How does a small protein grip a surface that is partly greasy, partly charged and partly bare backbone? This site on the Mrr domain-containing type IV restriction endonuclease protein from Atopobium minutum poses all three problems. It offers a strand that can accept a hydrogen-bonding partner, hydrophobic side chains to cover, and an acidic helix nearby.

The target sequence: MSRQRAKGTRFETAIVRWLCSRTNNDGSTIYRKALSGMRDTGDIHIEAHGMIGIIEAKDHKQVAHALVERWQGQTIAERNNAHAEFGLLVIHTAGCGATEKSPTFGRNVVRMTLRDLSRISSAVIRIDGHEDSLWVQITLDDLLTLLED

The starting design, an 83-residue minibinder: MSRRRRRVPRIDVLSKDPEILEELASRIKAKEILYVDEEKGVYAFETEDDKIYIIRIASPEDDSLPSDLEKLKELIRVIKRRR

Backbone model:
Amino acid sequence: MSRQRAKGTRFETAIVRWLCSRTNNDGSTIYRKALSGMRDTGDIHIEAHGMIGIIEAKDHKQVAHALVERWQGQTIAERNNAHAEFGLLVIHTAGCGATEKSPTFGRNVVRMTLRDLSRISSAVIRIDGHEDSLWVQITLDDLLTLLED
Amino acid sequence: MSRRRRRVPRIDVLSKDPEILEELASRIKAKEILYVDEEKGVYAFETEDDKIYIIRIASPEDDSLPSDLEKLKELIRVIKRRR
Repeated sequence: MSRQRAKGTRFETAIVRWLCSRTNNDGSTIYRKALSGMRDTGDIHIEAHGMIGIIEAKDHKQVAHALVERWQGQTIAERNNAHAEFGLLVIHTAGCGATEKSPTFGRNVVRMTLRDLSRISSAVIRIDGHEDSLWVQITLDDLLTLLED
Repeated sequence: MSRRRRRVPRIDVLSKDPEILEELASRIKAKEILYVDEEKGVYAFETEDDKIYIIRIASPEDDSLPSDLEKLKELIRVIKRRR
């Protein structure tokens, strides 16, 4: 078993546990997706505001800009494969804990397209024709606020 | 108790394009603009449903944690208290 695969699996589980504990979710609408094999549909299923989304989670030792751009493309592809209404990319951020018990876990960053932000946020900022071209970054702590709204 | 303080999200718009900065500023639909620093690309606004957001223009290469966020949140609280 590769160390990178095991590390990524632990981070996915941490995200689910952290989100569920902070939203009082019993796992019915936020959960790790089963390994069904053929199509990449993201790591985590999430429902918010009556919409279905996916979360792609990345926990790598070194995070270069070009790698993040590749991950952003993967997130859109997986959102589309899942027929999901939004897609989130959660990146284990340098200086933040990687487990749900860490006091800094909520500082890990979340990326999404501006379009997807407008679907899960009451602060709609719409730029027609830029559905997947502009990205935003928030923290997991901020994501909790958007999910609660 | 029903008294709850909503966290103020900071939304980093990832772009190096100055035209995107100008376009976003013109597209913020807000009940009230609370703070503007055009040189740093930082805006704070209140929506019609009374939620406050901070928008910052950031480089796509920016993977750091937000700096000075708590200072901006405190400034917004001071501004709202004077109303």

All structures and outcomes here come from computation, and none has been measured at the bench. Each variant is compared with the parent sequence, meaning the best design up to that point.

## Variant 1: F45W

F45W is predicted to weaken binding. F45, on the binder's third strand, rests against target A123, whereas tryptophan finds no lasting contact, perhaps because its larger ring fits poorly. A new salt bridge from binder R27 to target D128 does not make up the difference, and phenylalanine stays.

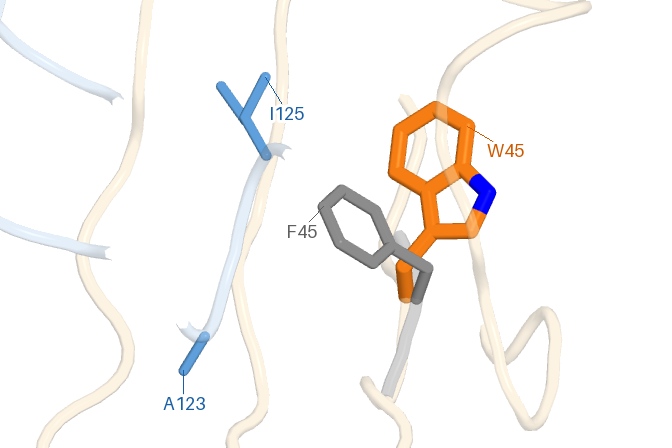
F45W near target A123 and I125, with the old side chain in gray, the new one in orange and target residues in blue. These views use one predicted model apiece and draw its polar contacts as dashes; the discussion ignores those that don't recur across predictions.

## Variant 2: R6V/F45Y

R6V/F45Y is expected to leave affinity about the same. Valine gives up the loop arginine's contact with target T145 and its salt bridge to target D149, while tyrosine hydrogen-bonds to the backbone of target A123. The changes may cancel, or each may matter little. Neither is kept.

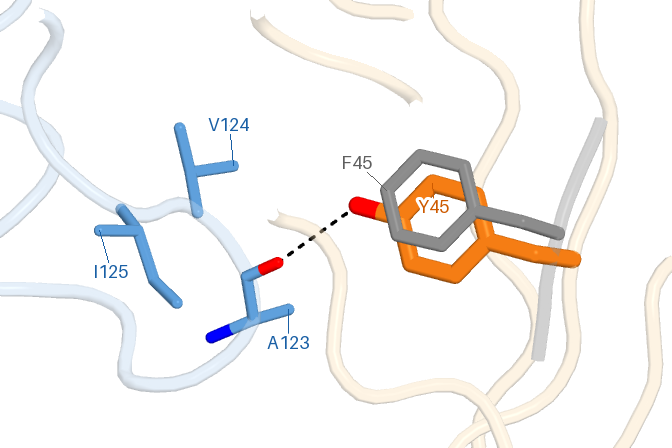
F45Y beside target A123, V124 and I125.

## Variant 3: D63R

D63R is predicted to strengthen binding. The aspartate in this binder loop only grazes target V63, but arginine lies against it and hydrogen-bonds to its backbone. Longer reach and the ability to donate hydrogen bonds probably explain the gain. This variant becomes the parent sequence.

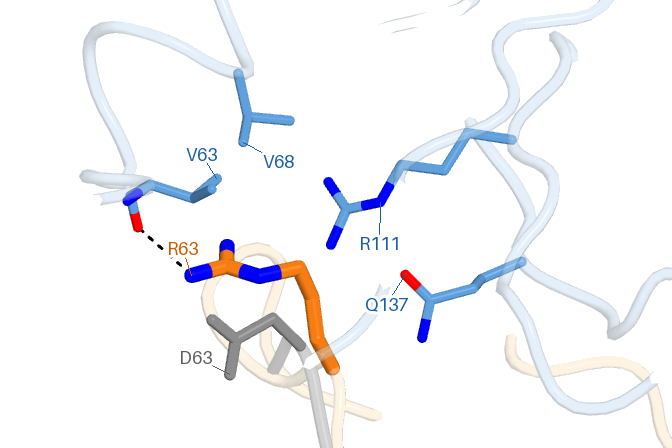
D63R with target V63, V68, R111 and Q137.

## Variant 4: I11V

I11V is expected to reduce affinity sharply. On the binder's first strand, I11 nestles among target L117, V136 and I138. Valine, one carbon smaller, touches the latter two but no longer reaches L117, and binder R6 also loses its contacts. The hydrophobic patch seems to need isoleucine's full length, and I11 remains.

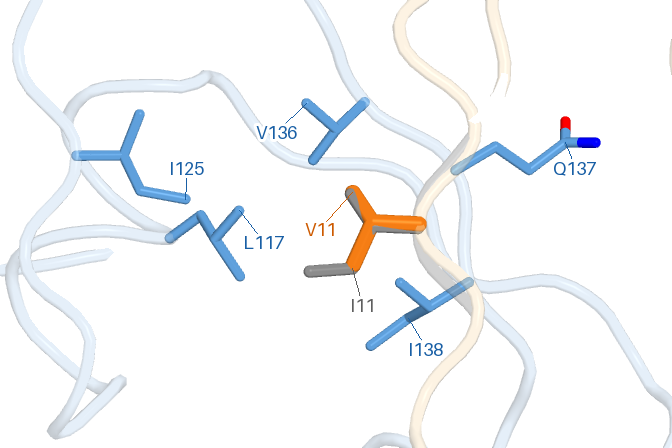
I11V among target L117, V136 and I138.

## Variant 5: R7Y

R7Y is predicted to destabilize the complex greatly. Both side chains merely brush the target near T145, so direct contacts say little. Nearby, however, binder R6 loses its contacts and binder R10 loses its backbone hydrogen bond to target D142. The aromatic ring may shift this segment away from the acidic helix. The substitution is dropped.

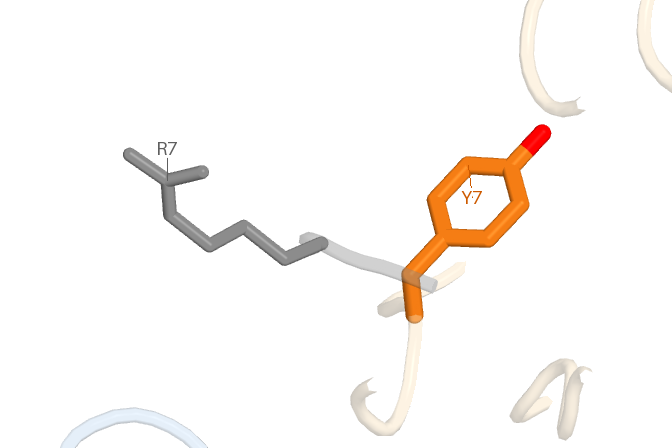
R7Y with the old binder laid onto the new pose, and no target residue near enough to draw.

## Variant 6: S15P/D49E

S15P/D49E is predicted to weaken binding severely, and the binder can no longer be placed reliably. In the parent sequence, S15 and D49 make only glancing contact with target L134 and S122, respectively. Proline lacks a backbone NH and could distort the first strand, but its effect cannot be separated from that of the loop substitution D49E. Both are discarded.

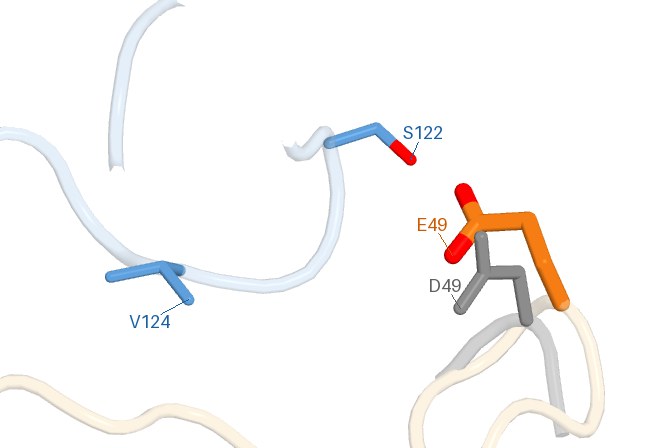
D49E near target S122 and V124.

## Variant 7: L14E

L14E is expected to reduce affinity substantially. L14, also on the first strand, lies against target R111, W135, V136 and Q137 and pairs its backbone with that of W135. Glutamate trades all this for a salt bridge to target R111, which also loses its hydrogen bond to binder P60. A charge pair appears to be a poor replacement for nonpolar contact and strand pairing, so leucine stays.

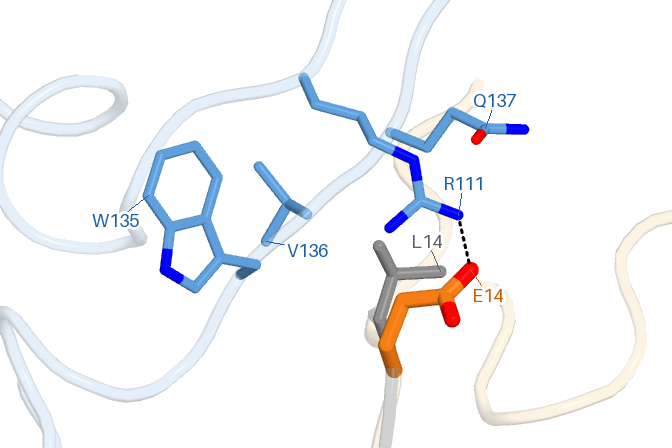
L14E against target R111, W135, V136 and Q137.

## Variant 8: R10L/Y53L

Together, R10L/Y53L are predicted to destabilize the complex markedly. Binder position 10 keeps its hydrogen bond to target D142, since that bond uses the backbone. On the fourth strand, Y53L removes a hydrogen bond to target S122 and contact with target V124. That points toward the lost tyrosine, though neither substitution is tested alone. The parent sequence stands.

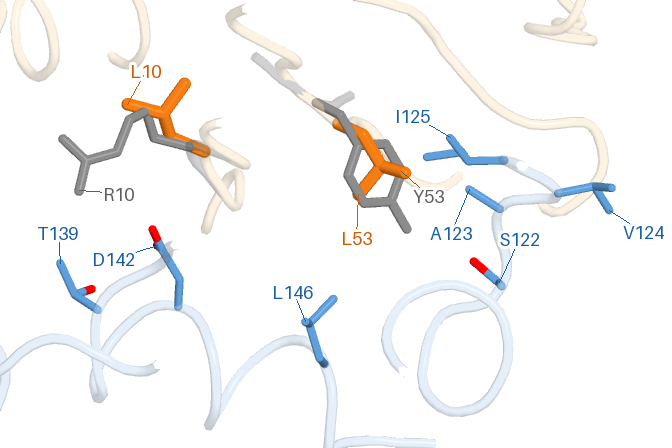
R10L and Y53L with target residues including S122, V124 and D142.

## Variant 9: Y43F/R63D

Y43F/R63D is predicted to weaken binding and is not kept. Neither ring at binder position 43 engages the target consistently. Restoring aspartate at binder position 63 erases the contact and hydrogen bond with target V63, which fits the earlier gain from arginine, although Y43F could contribute too.

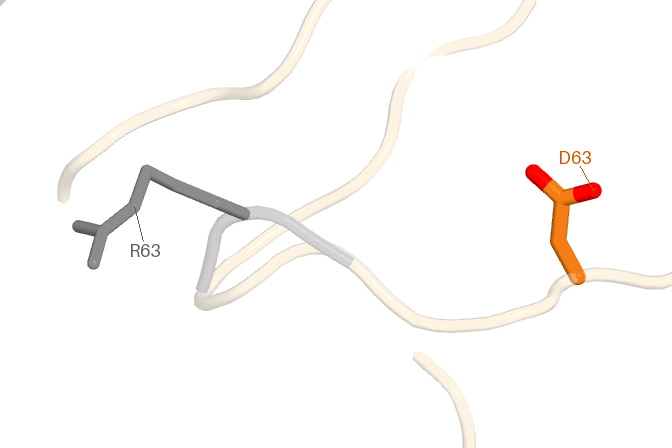
R63D with the old binder laid onto the new pose, and no target residue within drawing range.

## Variant 10: D12Q/R27G

D12Q/R27G is expected to enhance affinity. Glutamine preserves the first strand's backbone pairing and contact with target Q137. In the binder's first helix, R27 only skims target R126 and I127, while glycine forms a backbone-to-backbone hydrogen bond with R126. Removing a bulky positive side chain may let the chains approach more closely.

Elsewhere, binder R7 and R10 gain salt bridges to target E148 and D142, respectively, as binder R6 lets go. Neither substitution can claim the credit alone, and both join D63R in the new parent sequence.

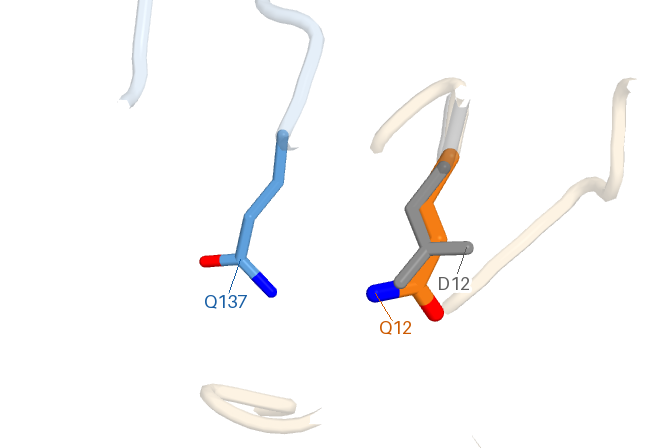
D12Q beside target Q137.

## Variant 11: K51R/D62Q

With K51R/D62Q, predicted binding hardly changes. Arginine exchanges the lysine's salt bridge to target D149 for hydrogen bonds to the backbone of target T145, E148 and D149, while binder R7 loses its contacts there. Binder loop position 62 still bonds to target R111 and Q137 through its backbone, which may explain its tolerance. The pair is set aside.

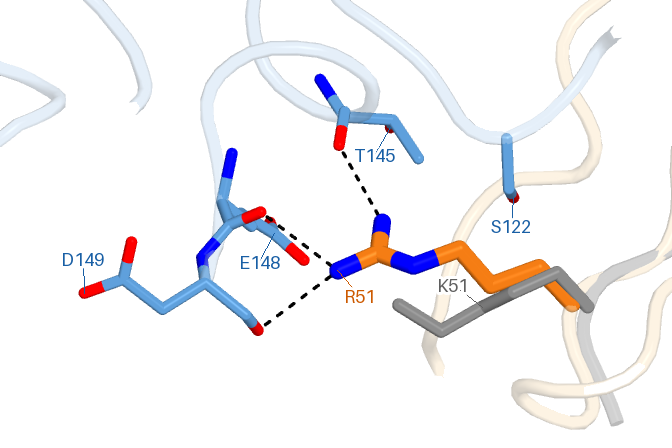
K51R near target S122, T145, E148 and D149.

## Variant 12: E61D

E61D is expected to have little effect on affinity. The shorter loop side chain stays against target H65 and adds a hydrogen bond to it. Possibly offsetting this, binder R7 loses its salt bridge and binder R63 sits close to the similarly charged target R111. The parent sequence keeps glutamate.

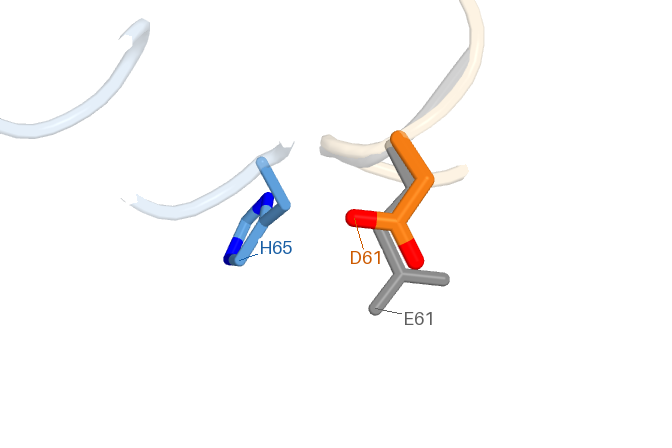
E61D next to target H65.

## Variant 13: R7Q/T47S

R7Q/T47S is predicted to leave the complex about as stable as before. Glutamine forfeits the salt bridge to target E148, while serine, on the third strand, touches target A123 and hydrogen-bonds to its backbone. Unless serine is compensating, charge loss alone seems unlikely to explain the earlier R7Y result. Neither substitution carries forward.

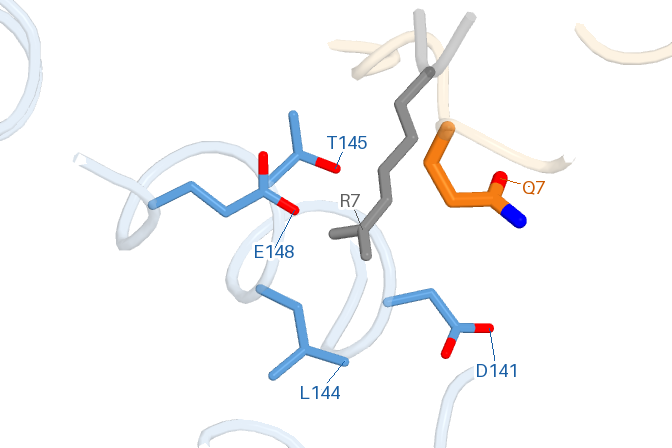
R7Q with target D141, L144, T145 and E148.

## Variant 14: L65M

For L65M, expected affinity is essentially unchanged. The loop leucine hardly reaches target T139, whereas flexible methionine settles against target I138 and T139. The contacts do not explain why this brings no benefit, and leucine is retained.

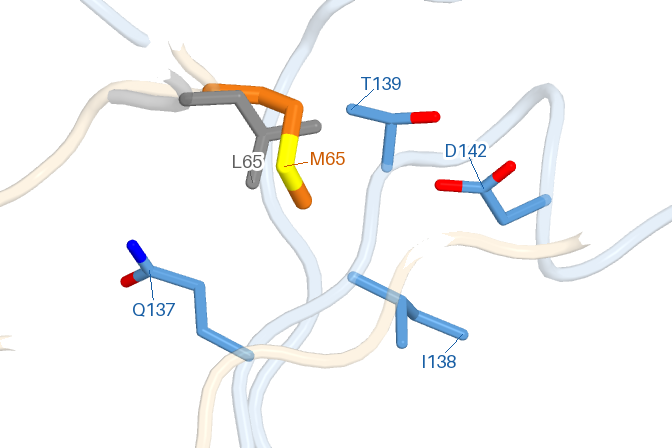
L65M near target Q137, I138, T139 and D142.

## Variant 15: V8I

V8I is predicted neither to strengthen nor to weaken binding appreciably. Both side chains sit in a binder loop at the fringe of target D142, where an extra carbon presumably has little to cover. The parent sequence is unchanged.

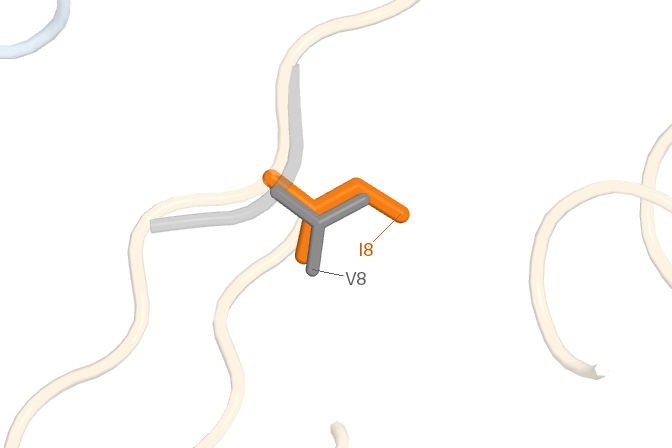
V8I, with no target residue close enough to show.

## Variant 16: S64E/L69E

S64E/L69E leaves predicted affinity roughly level and is not adopted. Binder E64 only brushes target T93, A94, V109 and Q137, and position 69, in the binder's second helix, has no persistent target contact. Binder R6 regains its salt bridge as R7 and R10 lose theirs, suggesting that these arginines have several comparable arrangements.

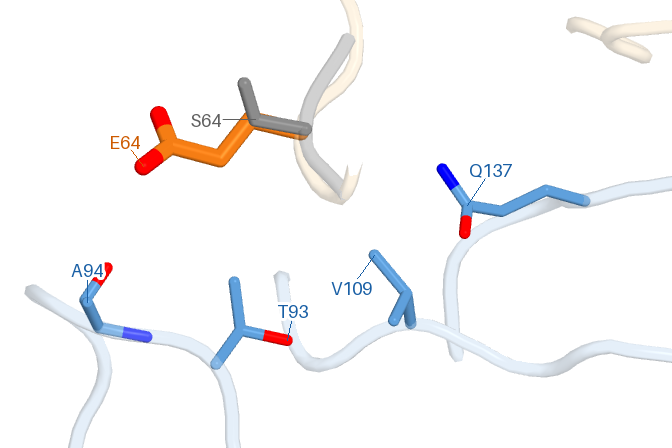
S64E near target T93, A94, V109 and Q137.

## Variant 17: I11L/L14D

I11L/L14D is predicted to destabilize the complex drastically, leaving no trustworthy bound arrangement. Leucine reshapes the side chain facing target L117, V136 and I138, and aspartate puts a charge where binder L14 meets target W135 and V136. The L14E result makes aspartate a plausible cause, but I11L may add to the damage. Both are rejected.

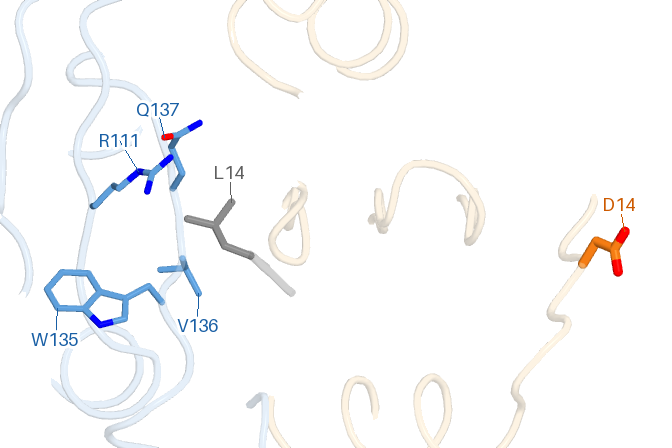
L14D beside target R111, W135, V136 and Q137, with the variant laid onto the earlier design's pose.

## The resulting design

The best design overall is variant 10, which carries D12Q/R27G/D63R: MSRRRRRVPRIQVLSKDPEILEELASGIKAKEILYVDEEKGVYAFETEDDKIYIIRIASPEDRSLPSDLEKLKELIRVIKRRR

Its interface is modelled with confidence, and it is predicted to bind far more strongly than the starting design.

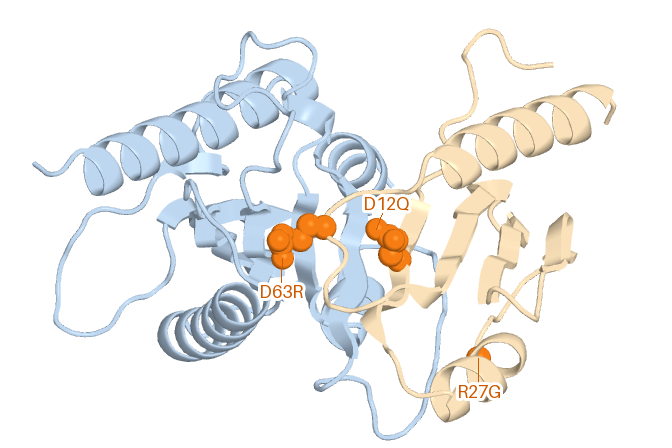
The final complex, with the target in pale blue, the binder in pale orange and the side chains that differ from the start as orange spheres.

## What this target wants

The predictions favor a binder strand that pairs with target Q137 and W135 through the backbone at positions 12 and 14. Its side chains matter too, with isoleucine at 11 reaching target L117 and leucine at 14 covering the target strand.

Around that core, they favor arginine at binder position 63 to reach target V63, along with phenylalanine at 45 and probably tyrosine at 53 near the target's S122 to V124 loop. Glycine at 27, tested only alongside glutamine at 12, adds backbone pairing with target R126. Basic binder residues suit the acidic helix, although individual salt bridges appear interchangeable.

The changes to avoid in the binder are shortening I11, putting an acid at 14, and placing tryptophan at 45 or tyrosine at 7. Proline in the first strand is also suspect. Extra contacts at the rim often leave predicted affinity unchanged, so preserving the paired strand and its hydrophobic side chains comes first.